A nanobody against an ACT domain-containing protein

A loop tyrosine is the landmark of this site on an ACT domain-containing protein from the Parcubacteria group, and the starting nanobody gathers around it. All structures and binding changes here come from computation, not experiment.

Target: MTASLTIYTENKPAVIARIANLLRKRNISIEAIHADTKKMVARVYGAKASVIEIIAEFKDEHQCENVARQIERLINVLKVNSKIKF

Starting nanobody: QVQLVESGGGLVQAGDSLTLSCAASGRTFSTYNMGWFRQHPGKEREFVASIFKNGGSTYYADSVKGRFTISRDDVKNMVYLQMNSLKPEDTAVYYCAAQELRGSGGYLDSEIYWGQGTQVTVSS

Computed backbone of the complex, before any changes:
């Protein structure tokens, strides 16, 4: 099952690495990753928020939802939205 | 929904220190980004400081950097603003704020919940 994760973050050096490591530990294959730290999505209480989009293969919808919640708990991660792709 | 109640405001002398507290009630305090704003007489609310969820970063307005420190206690559901080296220019109503980020399918929005405010007056 292919899904996209839209991840809103503080623009900090280690955030991409933390997300990638979380997926690696769960043996989730990344199909595509797009990040642009120069693109300001929104000002959030004096902070500049960035967007990372990850397309990955999940076992099922429950794994995708669980992983999205786990990513949302990471330091410097503000919000994670998921969308199933076909 | 979250409800916010500020306390600790008052009248102080220039150079003094003061700690503002914000008690939060309601769901899932740990999921909010928290901030302090202030409103000078006749002006719009302005950003003072923020502290992000999950052990995230703190941010400060330039006018308060080095003098003010924001902190949070997710066990007690409290946000604090330590104000040192206060100046008459810091005289304002101070508001605690909680930001809930909303979104699905790549759309991001937010809702901000405000406290009632606490007056800080700094005399020269």
């Amino acid at each position: 099952m292919t899904a996209s994760l839209t991840i809103y973050t503080e623009n900090k050096p280690a955030v991409i690495a933390r997300i990638a490591n979380l997926l690696r530990k769960r043996n989730i294959s990344i199909e595509a990753i797009h990040a642009d730290t120069k693109k300001m999505v929104a000002r959030v209480y004096g902070a500049k928020a960035s967007v990372i989009e990850i397309i990955a293969e999940f076992k099922d919808e429950h794994q995708c939802e669980n992983v999205a919640r786990q990513i949302e708990r990471l330091i410097n991660v503000l919000k994670v939205n998921s969308k199933i792709k076909f | 929904q979250v409800q916010l109640v500020e306390s600790g405001g008052g009248l102080v002398q220039a150079g003094d220190s003061l700690t503002l507290s914000c008690a939060a009630s309601g769901r899932t305090f740990s999921t909010y980004n928290m901030g302090w704003f202030r409103q000078h007489p006749g002006k719009e609310r302005e950003f003072v400081a923020s502290i992000f969820k999950n052990g995230g970063s703190t941010y400060y307005a330039d006018s308060v950097k080095g003098r003010f420190t924001i902190s949070r206690d997710d066990v007690k559901n409290m946000v604090y603003l330590q104000m040192n080296s206060l100046k008459p220019e810091d005289t304002a109503v101070y508001y605690c704020a909680a930001q809930e980020l909303r979104g699905s399918g790549g759309y991001l929005d937010s809702e901000i919940y405000w406290g009632q405010g606490t007056q800080v007056t700094v005399s020269s």

The tyrosine is the target's Y45, touched by nanobody N33, F37, F47, S50, F52 and Q99. Numbering runs sequentially along each chain, not by an antibody scheme. Swaps are always in the nanobody, and each mutant is built on and compared with the best design so far.

Q: CDR2's S57 hydrogen-bonds to target E10 through both side chain and backbone. Does S57N weaken or strengthen predicted binding?

A: It weakens it, and no reliable pose emerges. Asparagine is polar too, but probably has the wrong reach to replace serine's hydroxyl.

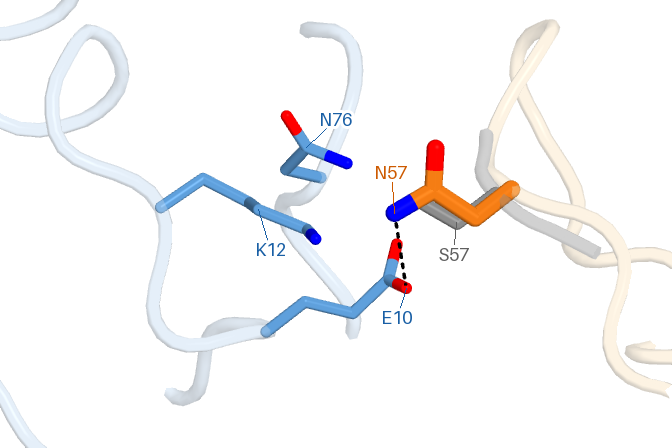
S57N near target E10, K12 and N76, with the old side chain gray, the new one orange and target residues blue. The close-ups each come from a single predicted structure, whose polar contacts are dashed; the discussion ignores those that don't recur across predictions.

Q: F52 rests against target E10, V44, Y45, A47 and L78. N54 hydrogen-bonds to the backbone of target E72 and R73, Q99 bonds to and lies against target Y45, and G103 grazes target K79 and N81. What happens with F52A, N54I, Q99E and G103E?

A: Predicted binding gets weaker, with no dependable pose. Losing a central ring and an amide could both hurt, but no swap is isolated.

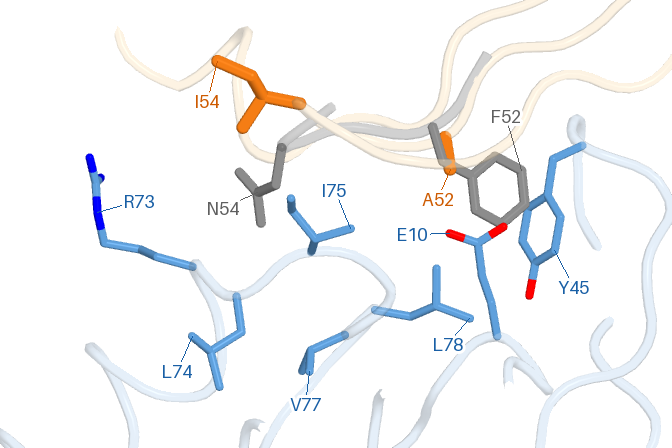
F52A and N54I near target E10, Y45, R73 and L78.

Q: N33 touches target Y45, N54 holds the target's helix backbone, Y59 hydrogen-bonds to target E10 and covers G46 and A47, and L101 meets target L78. What is expected of N33W, N54W, Y59H and L101Y?

A: Binding is likely much impaired, and the placement is uncertain. The added aromatic bulk may crowd the interface.

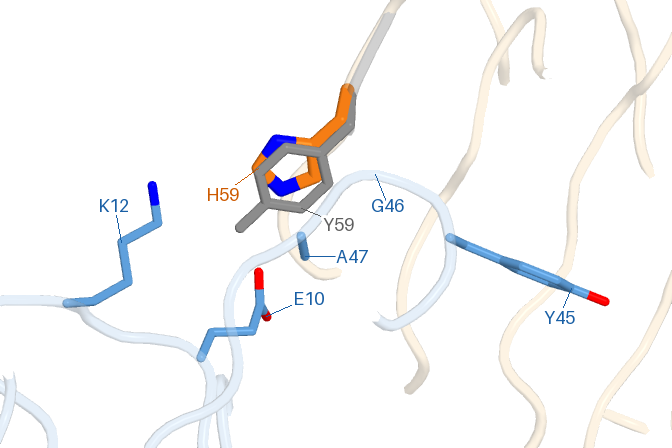
Y59H laid onto the earlier design's pose, near target E10, G46 and A47.

Q: Good or bad for binding: Y59I alone, replacing the tyrosine that meets target E10, G46 and A47?

A: Neither, by prediction, so it is not kept. Isoleucine touches only target A47, and S50 loses its bond to the target's Y45 backbone. A new salt bridge from K53 to target E72, and contact between N54 and target L74, may compensate.

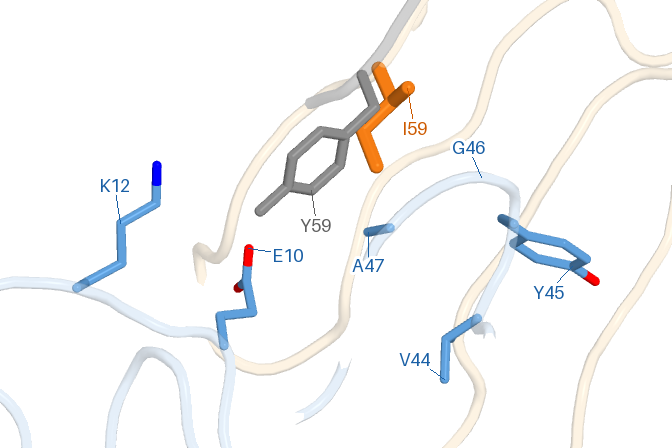
Y59I near target E10, G46 and A47.

Q: N33 and F52 lie against target Y45, which G35 and A97 only brush. Are N33I, G35V, F52K and A97R together favourable or unfavourable?

A: Strongly unfavourable in the prediction, with no settled pose. Larger side chains and positive charges plausibly leave the target's tyrosine no comfortable place to sit.

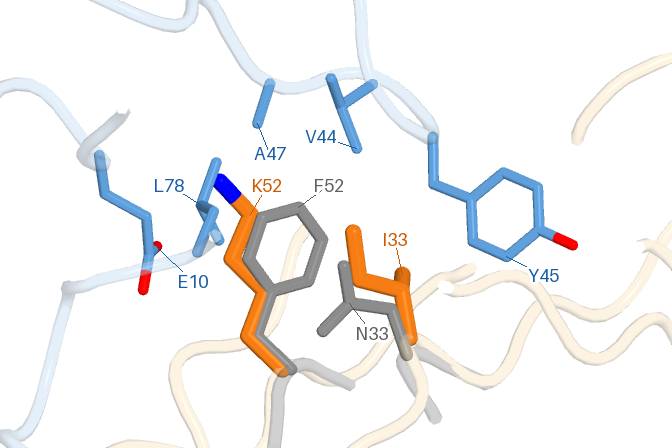
F52K and N33I laid onto the earlier design's pose, near target V44, Y45 and L78.

Q: K53 touches target L78 and bonds to its backbone, while S57 and Y59 bond to target E10. How does a mutant with K53R, S57A and Y59F fare?

A: It is predicted to fare far worse and cannot be placed reliably. Removing both hydroxyls beside the target's carboxylate is a possible cause, though K53R may contribute.

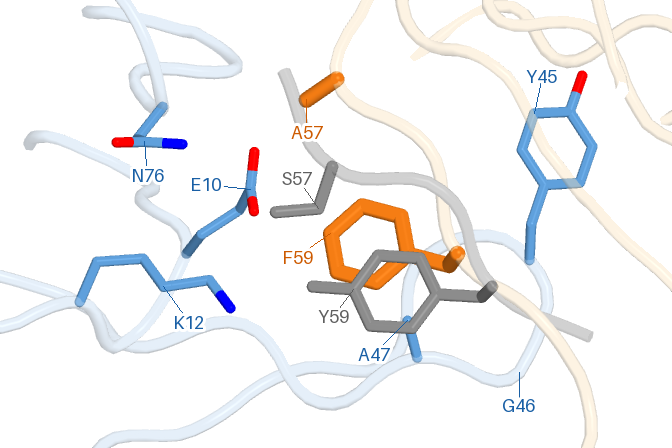
Y59F and S57A near target E10, G46 and A47.

Q: CDR3's R102 has no lasting contact with the target. Does R102Y weaken or strengthen binding?

A: It strengthens predicted binding and is carried forward. The tyrosine has no lasting contact either, so contacts do not explain the gain.

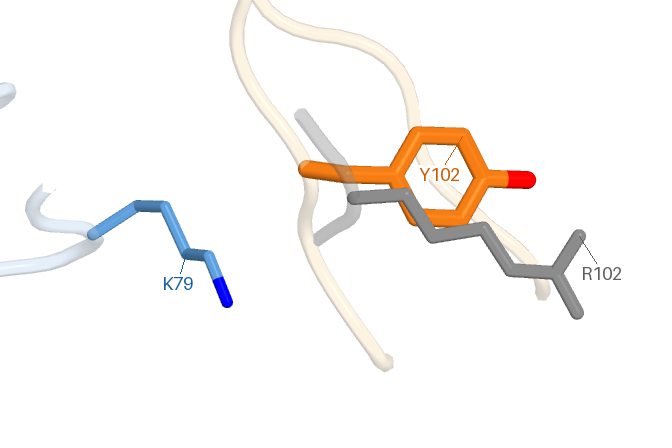
R102Y near target K79.

Q: K53 now bonds to the backbone of target E72 and L78. A97 grazes target Y45, L101 meets target V44 and L78, and S104's backbone bonds to target Y8. What happens with K53E, A97R, L101P and S104E?

A: Predicted binding falls sharply, leaving no trustworthy pose. Glutamate at 53 could repel target E72, and proline could distort CDR3, but the causes cannot be separated.

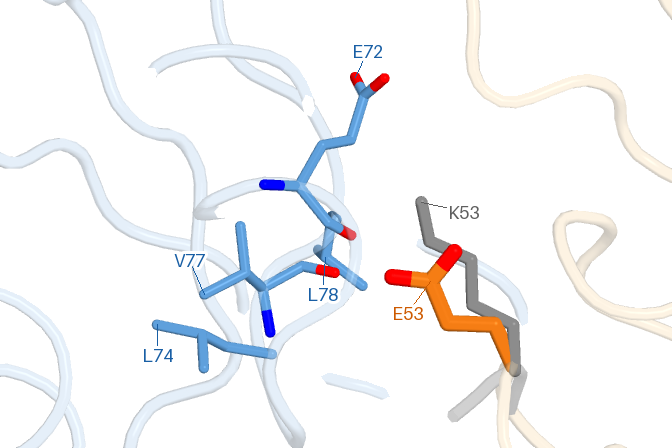
K53E laid onto the earlier design's pose, near target E72, V77 and L78.

Q: F52 spans target E10, V44, Y45, A47 and L78. D109 makes no regular contact, and I112 just reaches target Y45. What is expected of F52L, D109V and I112D?

A: Binding is likely improved, and all three swaps are kept. L52 touches only target E10 and V44, and V109 stays clear. D112 hydrogen-bonds to target Y45, as does A98's backbone, while A97 settles against it and K53 gains a bond to the target's V77 backbone. A better setting for the tyrosine's hydroxyl may explain the gain, though no swap is tested alone.

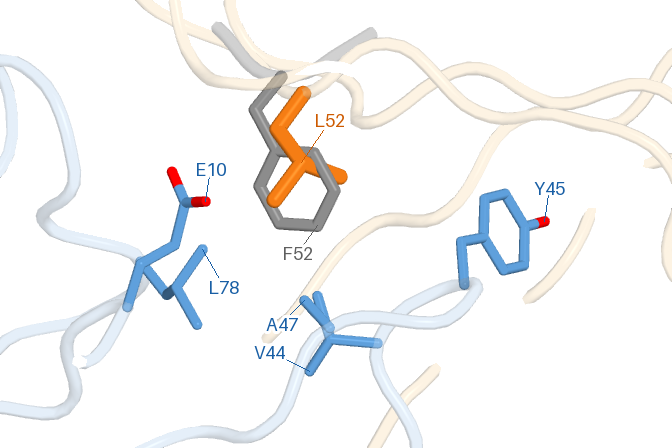
F52L near target E10, V44, Y45, A47 and L78.

Q: Y59 bonds to target E10 and lies against E10, G46 and A47. Good or bad for binding: Y59F?

A: Bad, by prediction. The ring still covers target G46 and A47 but loses E10, and the bonds from A98 and D112 to target Y45 disappear. Y59I gave up the E10 bond harmlessly in an earlier design, so the hydroxyl's value probably depends on its surroundings.

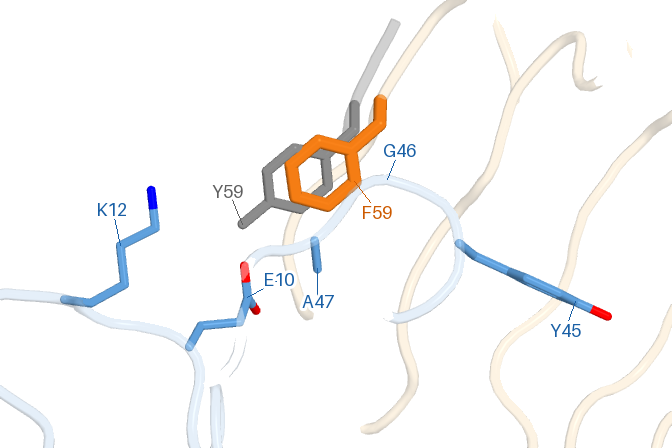
Y59F near target E10, G46 and A47.

Q: N54 bonds to the backbone of target E72 and touches R73, G103 skims target K79 and N81, and L108 rests on target Y8 and K79. Are N54G, G103D and L108R favourable or unfavourable?

A: They are computed to be very unfavourable. D103 hydrogen-bonds to target N81, and R108 touches target Y8, V41 and A42, bonding to A42's backbone. However, G54 lets go of the helix and position 108 leaves target K79. Those losses may outweigh the new bonds.

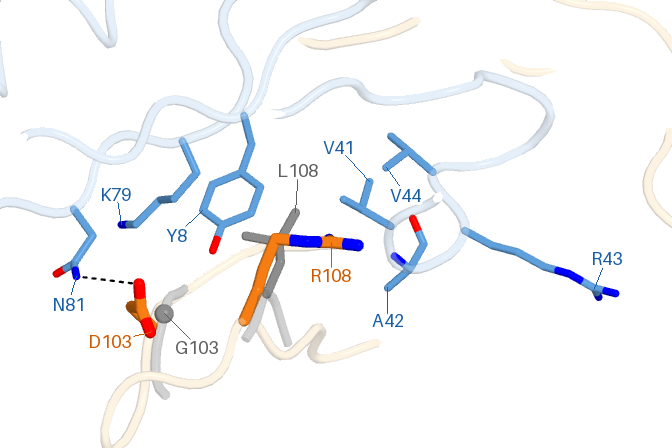
L108R and G103D near target Y8, A42, K79 and N81.

Q: K53 bonds to the backbone of target E72, V77 and L78, Y102 grazes target K79, and D112 bonds to target Y45. How do K53R, Y102F and D112R fare?

A: Worse, in the prediction. R53 loses the bond to target L78, and R112 touches target Y45 without bonding. F102 still grazes target K79, and S57 regains its backbone bond to target E10. The arginines seem poorer fits for these polar contacts.

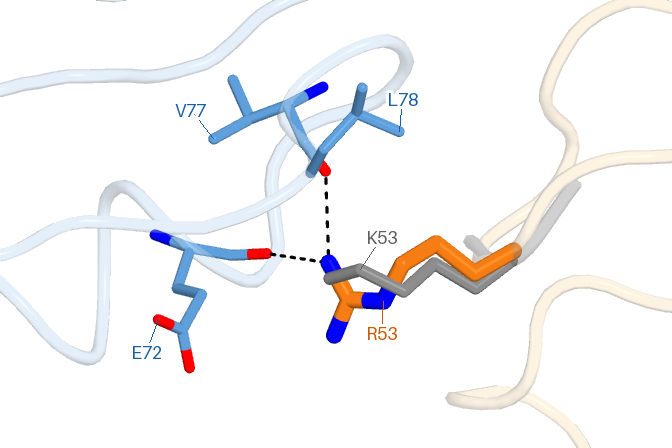
K53R near target E72, V77 and L78.

Q: S50 touches target Y45 and bonds to its backbone. Y59 meets target E10, G46 and A47, G103 skims target K79 and N81, and L108 rests on target Y8 and K79. Do S50P, Y59D, G103N and L108P weaken or strengthen binding?

A: They greatly weaken predicted binding, and no convincing pose remains. Prolines may disrupt the backbone, and aspartate at 59 could repel target E10.

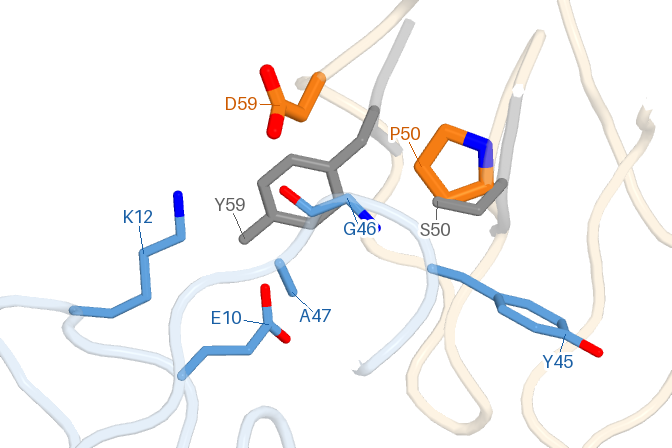
Y59D and S50P laid onto the earlier design's pose, near target E10, Y45 and G46.

Q: What happens with S50Q alone, replacing the serine that bonds to the target's Y45 backbone?

A: Predicted binding gets weaker. Q50 bonds to the backbone of target V44, G46 and A47, and L52 reaches target L78. But A97 and A98 lose target Y45, and L101 loses target L78. In this setting, the longer side chain may disturb CDR3's fit.

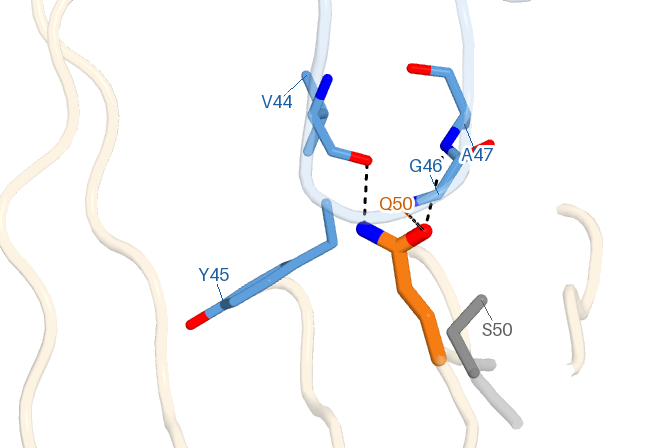
S50Q near target V44, Y45, G46 and A47.

Q: S57 hydrogen-bonds to target E10. What is expected of S57L?

A: Binding is likely severely impaired. Leucine only brushes target E10 and N76. N54 picks up the target's V77 backbone as K53 loses it, L101 leaves target L78, and D112 loses its bond to target Y45. As with S57N, the position appears to need a small hydroxyl side chain.

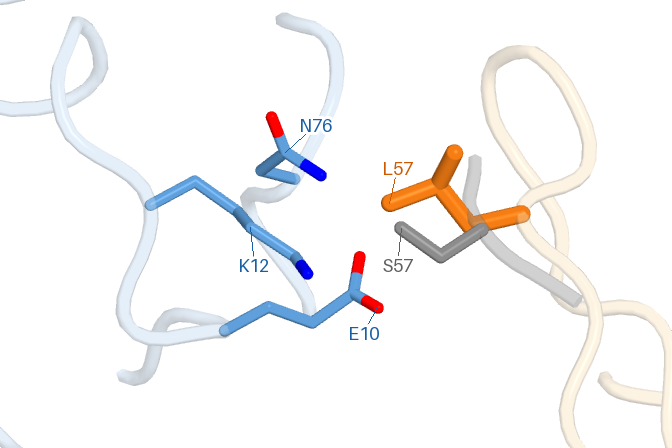
S57L near target E10, K12 and N76.

Q: S50 bonds to the target's Y45 backbone, Y59 bonds to target E10, G103 skims target K79 and N81, and Y107 grazes target Y8. Good or bad for binding: S50Q, Y59F, G103E and Y107R?

A: Good, by prediction, and all are kept. Q50 bonds to the backbone of target V44, G46 and A47, and F59 covers G46 and A47. E103 touches and hydrogen-bonds to target Y8 and N81, while R107 brushes target V41. L52 gains target A47 and L78, F47 leaves target G46, and K53 trades backbone bonds to target E72 and V77 for a salt bridge with E72. Since S50Q and Y59F each hurt alone, the gain plausibly comes from E103's new contacts or from the swaps acting together.

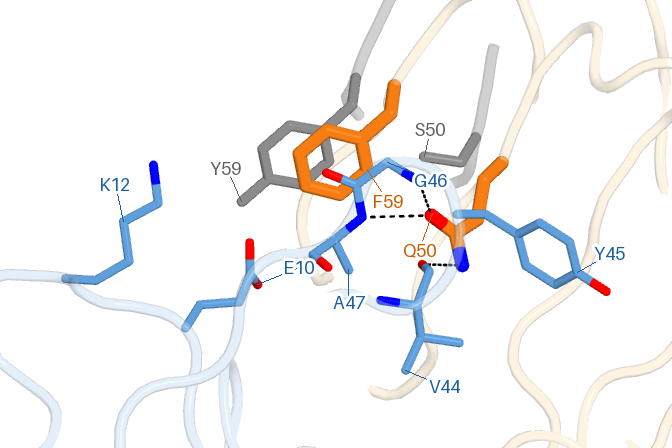
Y59F and S50Q near target E10, V44, Y45, G46 and A47.

This mutant is the overall best, carrying S50Q, F52L, Y59F, R102Y, G103E, Y107R, D109V and I112D. It is predicted to bind far better than the start, with moderate confidence in the modelled interface.

Final nanobody: QVQLVESGGGLVQAGDSLTLSCAASGRTFSTYNMGWFRQHPGKEREFVAQILKNGGSTFYADSVKGRFTISRDDVKNMVYLQMNSLKPEDTAVYYCAAQELYESGGRLVSEDYWGQGTQVTVSS

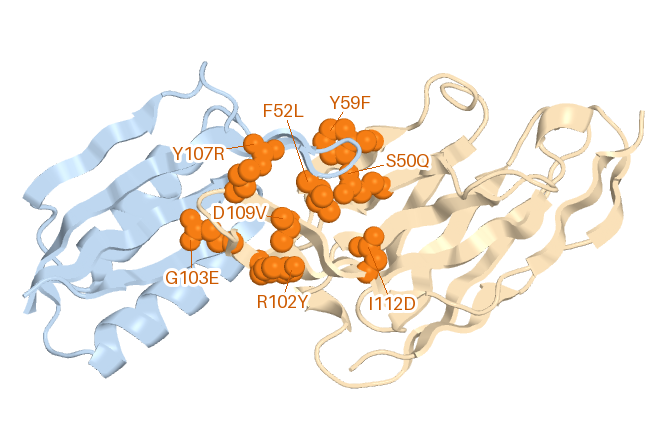
The final complex, with the target pale blue, the nanobody pale orange and side chains that differ from the start as orange spheres.

The predictions favor a nanobody that surrounds target Y45 with F37, F47 and Q99 and offers it a hydrogen-bond acceptor such as D112. Target E10 is best met by serine at 57, and the target's E72 to L78 stretch by lysine at 53 and asparagine at 54. Leucines at 52, 101 and 108 suit the nonpolar surfaces of target A47, L78, V44 and Y8. Tyrosine is preferred to arginine at 102, for unclear reasons. Glutamate at 103 reaches target Y8 and N81, and Q50 and F59 are favored only in company with it and R107.

The clearest thing to avoid is replacing S57. Evidence from combined swaps also argues against crowding target Y45, placing acids beside target E10 or E72, and putting prolines at contact positions.